Engineer: The target is the beta subunit of casein kinase II from Saccharomycetales, the kinase's regulatory subunit. The site spans helices and loops, with acidic, basic and hydrophobic side chains.

The target sequence is: MSQEFVEDYSRTGSSDDEDSGAYDEWIPSFCSRFGHEYFCQVPTEFIEDDFNMTSLSQEVPHYRKALDLILDLEAMSDEEEDEDDVVEEDEVDQEMQSNDGHDEGKRRNKSPVVNKSIIEHAAEQLYGLIHARFILTKPGLQAMAEKFDHKEFGTCPRYYCNGMQLLPCGLSDTVGKHTVRLYCPSCQDLYLPQSSRFLCLEGAFWGTSFPGVFLKHFKELEEYVERKSKESYELKVFGFRINDEAVSGPRMKWLRQYPSTEEDWEEFAKCEFETPAV

The starting design, a 72-residue minibinder, is: GDPEAEILYEEFRKMAEDPSDLYIVELEGKRYLVAKTFVRTFIQYAKQYGINSIEELKKILKKRLEYIVQRN

Computed backbone of the complex, before any changes:
Amino acid sequence: MSQEFVEDYSRTGSSDDEDSGAYDEWIPSFCSRFGHEYFCQVPTEFIEDDFNMTSLSQEVPHYRKALDLILDLEAMSDEEEDEDDVVEEDEVDQEMQSNDGHDEGKRRNKSPVVNKSIIEHAAEQLYGLIHARFILTKPGLQAMAEKFDHKEFGTCPRYYCNGMQLLPCGLSDTVGKHTVRLYCPSCQDLYLPQSSRFLCLEGAFWGTSFPGVFLKHFKELEEYVERKSKESYELKVFGFRINDEAVSGPRMKWLRQYPSTEEDWEEFAKCEFETPAV
Amino acid sequence: GDPEAEILYEEFRKMAEDPSDLYIVELEGKRYLVAKTFVRTFIQYAKQYGINSIEELKKILKKRLEYIVQRN
């Protein structure tokens, strides 16, 4: 009985939410998904600007199909491009007289479902890389500031930081290296997200520069933090510190959070590319 | 080539190879705080379209810096 209700996706969302009819545009759908609360919505005008998309076609497989999916153009453009990739899978095994067509369903493994999953993954990677560029712009900083003000990234776990709101970032700008971290402006340390739904997010989708740019843009926050932070005082040695000739940059000391519960460790272990820093 | 364009390209290449800094770029009396990814994107974009004129490079730079945080 309750099984039908659980499987009976609400009539407001359409049957099978994956169908996502024309009303559910890709970007809002992606950003509203459970565990995607750290993302903001990138305006399509940003994505349609060739400068902002520079070199991404070399980083994301199936770039054009992924981009069309993000921009809700999939139905019109995909039909013609699929001719190169596909060898008419439906013609191979479904020939009535071909007994050999029944031998192997592997040719059927190129079903639309498999191709959709691959393209959806590529679209998610492409959107994340676009997102990392967008949040460094004035409108992106504003969108993230609204999330920051509502504590959507959580607050610092250290008692002496008095609930300072956190900022998401990555340890690398390269996909597949590290999951997202949360930077505390007050203690200048990094933390893993406390909720397991965020533990496997790709850190490159926010990038390494976002907290620094955010703090330099919102000077009231930067000034507040400078008055409250003793580490900033003690780290100012001989002019400038965070700089420059640091082999790995000012974030090296910021890798000290690990999962604390067995459930969190199990979720973290699913992040195949994440290697615990020691 | 435009020699001034080559100088601009080389300065941006040096910025892009420095792994740890935010940079100050000054154009027309305004100063902008840019991340390394912006520097790399600008170089890649200009090369992709074969832009070799300093005047065109400055136009592109000015347009894109309008989206970037100014630093006082």

Analyst: All the structures and binding outcomes here are predictions, and none is a measurement. Each variant is compared with the parent sequence, meaning the best design up to that point.

Engineer: What happens with Asp21Ile, in a binder loop, together with Tyr23His in the first strand?

Analyst: This variant is expected to be a much stronger binder, and it becomes the parent sequence. Neither old residue holds a consistent contact. Ile21 now rests against target Thr208 and makes a backbone hydrogen bond to target Ser209, while His23 finds no lasting partner. The binder also shifts, and its Thr37 meets target Asp173. The contacts point toward position 21, but neither substitution is tested alone, so the credit belongs to the pair.

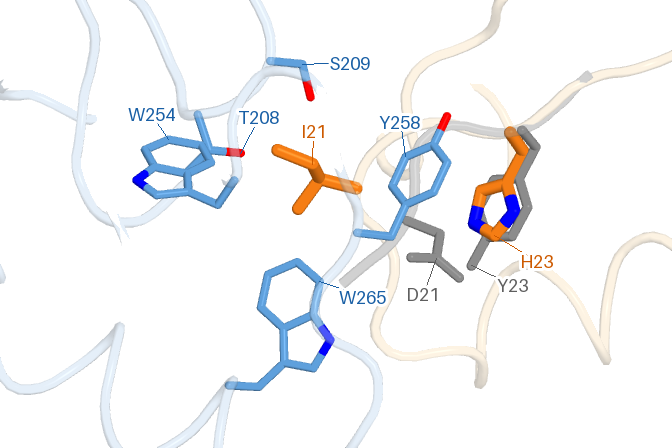
Asp21Ile and Tyr23His near target Thr208 and Ser209, with the old binder overlaid on the new pose, old side chains in gray, new ones in orange and target residues in blue. Only one of the repeated predictions is pictured each time, with dashes for its possible hydrogen bonds; some don't hold up in repeat predictions, and the text doesn't count them.

Engineer: And Gln44Asp, in the binder's second helix?

Analyst: A stronger binder is expected, so Asp44 is carried forward. Both side chains hydrogen-bond to target Ser55, and the shorter, charged aspartate may be the better acceptor for that hydroxyl. The gain comes even though binder Thr41 loses its contact with target Thr54.

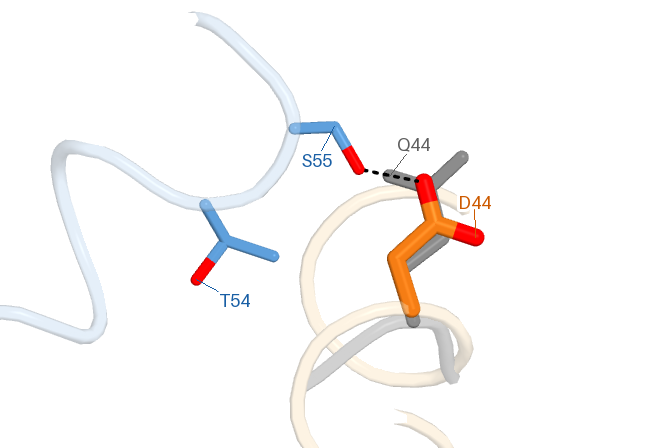
Gln44Asp beside target Thr54 and Ser55.

Engineer: What about Phe38Tyr, in the same helix?

Analyst: That is expected to be a much weaker binder, and Phe38 stays. Either ring lies against target Phe51, but with tyrosine the binder sits differently. The added hydroxyl may be hard to accommodate in a close hydrophobic contact.

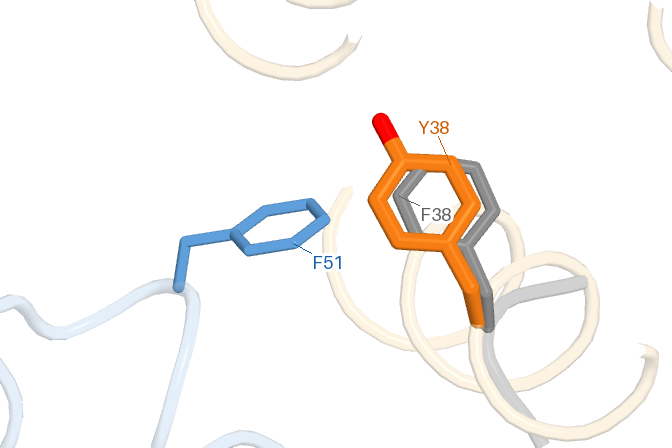
Phe38Tyr with target Phe51.

Engineer: Farther along that helix, how does Tyr49Lys fare?

Analyst: Predicted binding is about the same, so the parent sequence keeps Tyr49. The tyrosine both touches and hydrogen-bonds to target Asp50, whereas lysine forms a salt bridge with it. Other hydrogen bonds appear, from binder Tyr45 to target Asp50 and binder Gln48 to target Ser55, without a net benefit. The two ways of engaging Asp50 seem comparable.

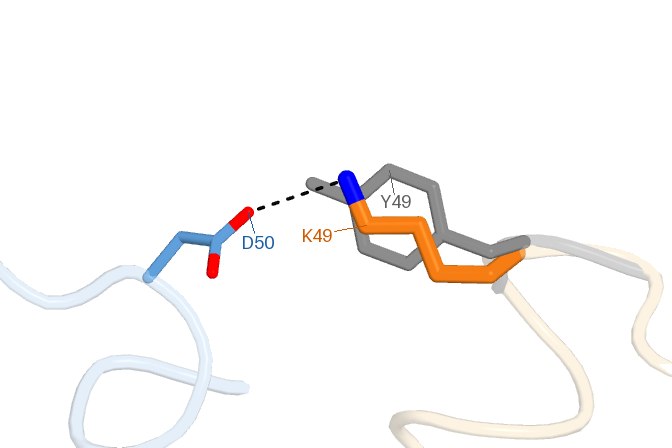
Tyr49Lys with target Asp50.

Engineer: What does Arg71Glu do, in the loop near the binder's C terminus?

Analyst: It is expected to bind about as well as the parent sequence and is not kept. Arg71 puts a positive charge near target Lys216 and Lys219. Glutamate removes that repulsion but only grazes Lys216, perhaps too loosely for the opposite charges to help.

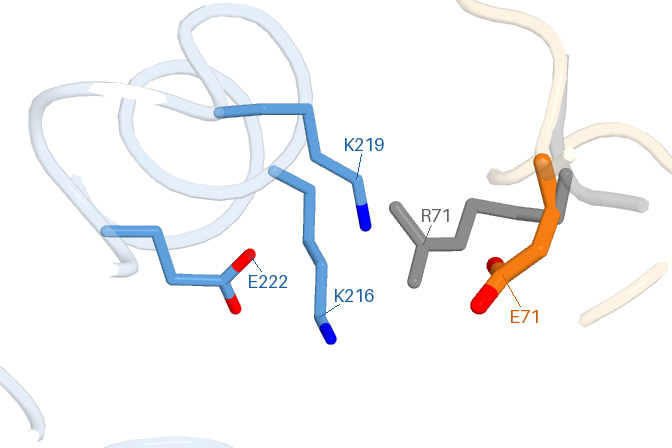
Arg71Glu near target Lys216, Lys219 and Glu222.

Engineer: Suppose the second helix takes both Asp44Gly and Tyr49Ser.

Analyst: The expectation is a weaker binder, so both are dropped. Gly44 loses the hydrogen bond to target Ser55 and just brushes Thr54, while Ser49 no longer holds target Asp50. Binder Tyr67 gains a contact with target Thr137, apparently too little to compensate. Glycine may also loosen the helix, but the cost cannot be assigned to either substitution alone.

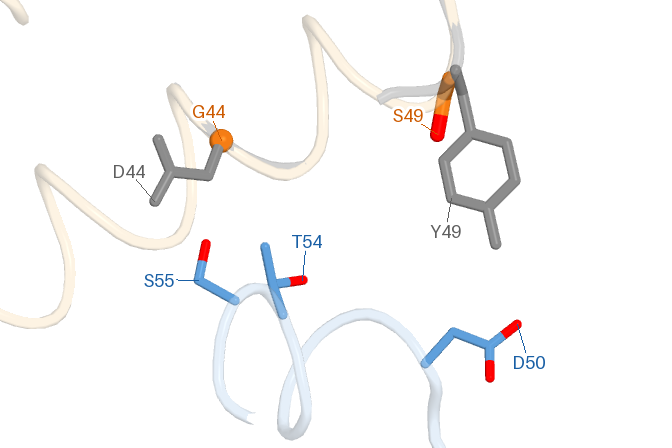
Asp44Gly and Tyr49Ser with target Asp50, Thr54 and Ser55.

Engineer: Back in the earlier binder loop, what about Ile21Thr?

Analyst: Little change in binding is expected, and Ile21 remains. Although the binder moves, threonine keeps the contact with target Thr208 and the backbone hydrogen bond to Ser209, and it also leans on Ser209. A fully hydrophobic side chain seems unnecessary here.

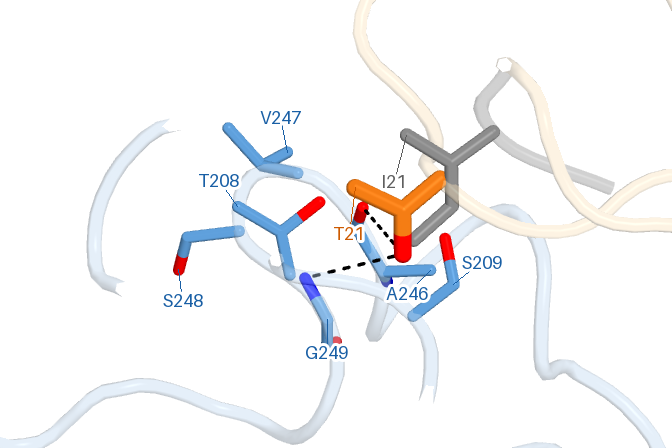
Ile21Thr near target Thr208, Ser209 and Ser248.

Engineer: And Ala35Ser, in the binder's second strand?

Analyst: This one is expected to be a weaker binder and is set aside. Both residues only skim target Leu136 and Ser209, so the local contacts explain little. The binder does shift, and its Thr37 loses touch with target Asp173, which may contribute.

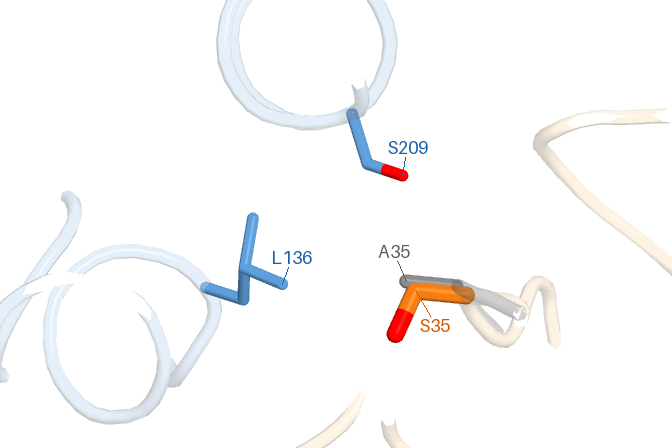
Ala35Ser beside target Leu136 and Ser209.

Engineer: How does Arg64Lys do, in the third helix?

Analyst: Weaker binding is expected, so Arg64 is retained. Both residues form a salt bridge with target Asp49 and lie against Phe51, and binder Tyr67 even gains a contact with target Thr137. No lost contact accounts for the result. Possibly arginine's flat guanidinium group fits a neighboring carboxylate and aromatic ring better than lysine's amine does.

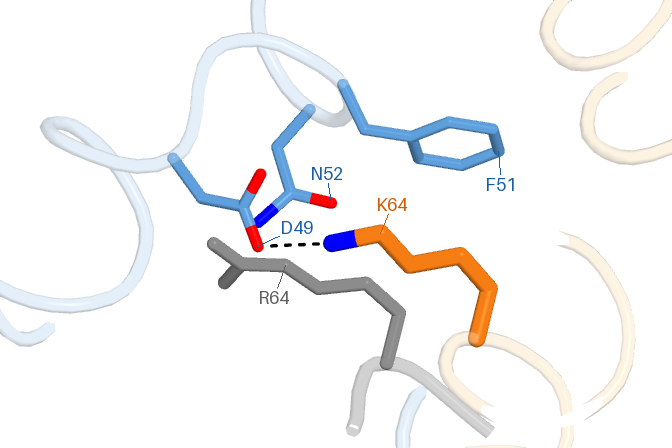
Arg64Lys with target Asp49, Phe51 and Asn52.

Engineer: What about Val69Ile, in the loop after that helix?

Analyst: It is expected to be a weaker binder, and Val69 stays. Valine sits against target His217, and isoleucine reaches Lys216 as well, while binder Tyr67 picks up target Thr137 and Pro139. These gains do not explain the decline, though the extra bulk may fit awkwardly.

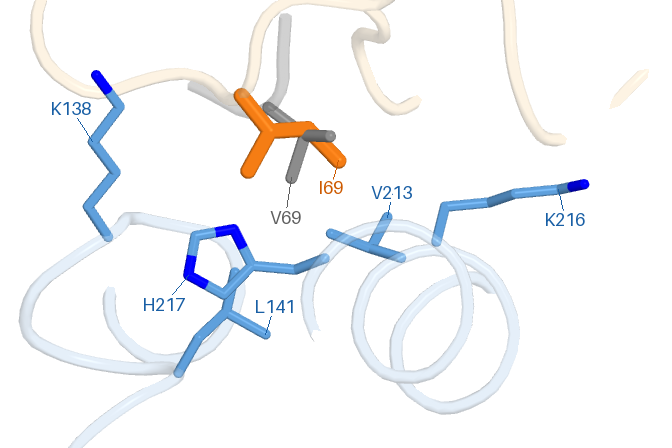
Val69Ile near target Val213, Lys216 and His217.

Engineer: And Tyr45Val, in the second helix?

Analyst: A much weaker binder is expected, so the parent sequence stands. Tyr45 spreads across target Asp50, Phe51 and Thr54. With valine, the binder cannot be placed reliably on the target, so its contacts are unknown. A small, beta-branched side chain probably cannot cover the ring's footprint, and it suits a helix less well.

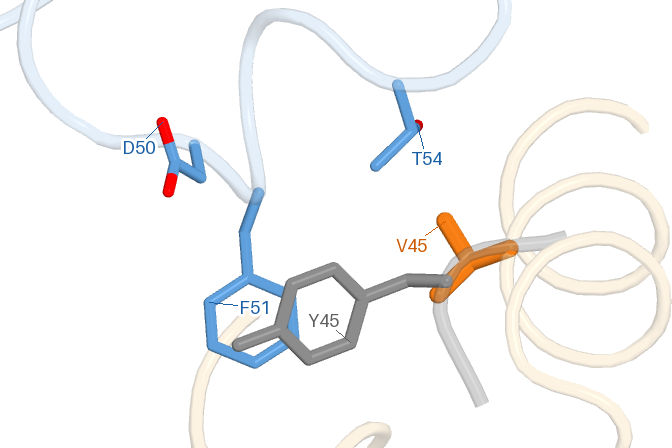
Tyr45Val with target Asp50, Phe51 and Thr54.

Engineer: What happens with Arg71Leu, in the C-terminal loop?

Analyst: This variant is expected to be a much stronger binder and becomes the parent sequence. Where arginine brought like charge close to target Lys216 and Lys219, leucine nestles against Lys216, plausibly along its hydrocarbon stem. Binder Leu22, Leu33 and Tyr67 also gain contacts with target Ser209, Val213 and Pro139, respectively. Since glutamate removes the positive charge without benefit, nonpolar packing is the likelier explanation.

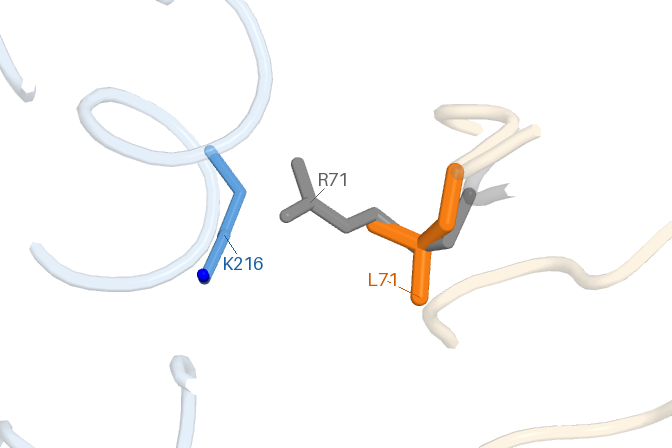
Arg71Leu beside target Lys216, with the old binder overlaid on the new pose.

Engineer: How about Thr41Leu, in the second helix?

Analyst: Expected binding is essentially unchanged, and Thr41 is kept. Threonine touches target Phe51, and leucine extends to Thr54 and Arg133 too. Those added partners are polar, so covering them may bring little reward.

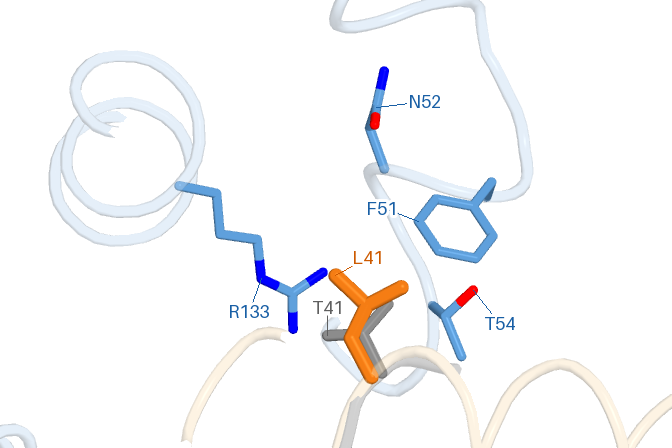
Thr41Leu with target Phe51, Thr54 and Arg133.

Engineer: And the loop substitution Ile21Asn?

Analyst: It is expected to be a comparable binder, so Ile21 stays. Asparagine trades isoleucine's packing against target Thr208 and Ser248, and its backbone hydrogen bond to Ser209, for a hydrogen bond to Thr208. This hydroxyl-rich patch appears to accept either kind of contact.

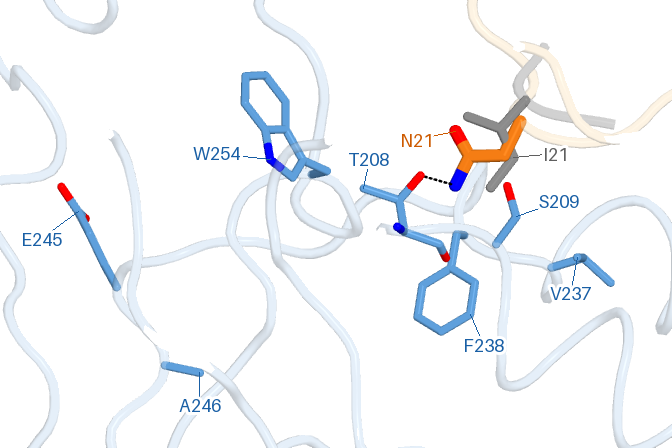
Ile21Asn near target Thr208 and Ser209.

Engineer: Which design comes out best overall?

Analyst: The one carrying Asp21Ile, Tyr23His, Gln44Asp and Arg71Leu. It is expected to be a much stronger binder than the starting design, and its interface is predicted with confidence.

Its sequence is: GDPEAEILYEEFRKMAEDPSILHIVELEGKRYLVAKTFVRTFIDYAKQYGINSIEELKKILKKRLEYIVQLN

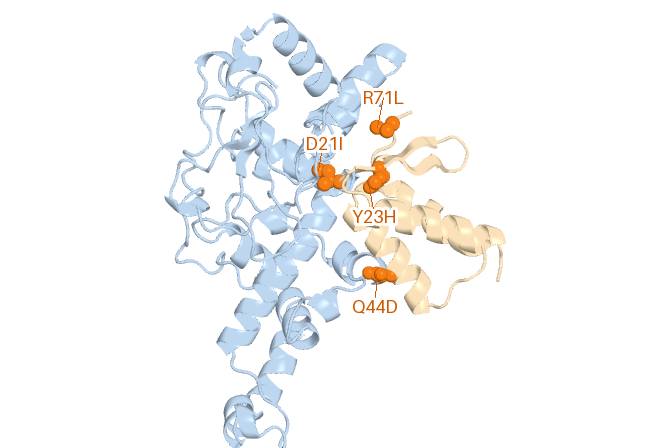
The whole final complex, with the target in pale blue, the binder in pale orange and side chains that differ from the start as orange spheres.

Engineer: So what does this target want from a binder?

Analyst: The predictions favor surrounding target Phe51 with the aromatic rings of binder Phe38, Phe42 and Tyr45, plus Arg64, which also pairs with target Asp49. Nearby, they favor aspartate at binder position 44 for target Ser55, and tyrosine or lysine at 49 for target Asp50.

Along target Gly212 to His217, they favor nonpolar packing from binder Leu22, Leu33, Val69 and Leu71, with leucine clearly preferred to arginine or glutamate at 71. Binder position 21 is tolerant, accepting isoleucine, threonine or asparagine.

They disfavor adding a hydroxyl at binder position 35 or 38, shrinking Tyr45 to valine, and trimming 44 and 49 together. Even lysine at 64 and isoleucine at 69 weaken predicted binding, so keeping or adding contacts does not guarantee a better fit.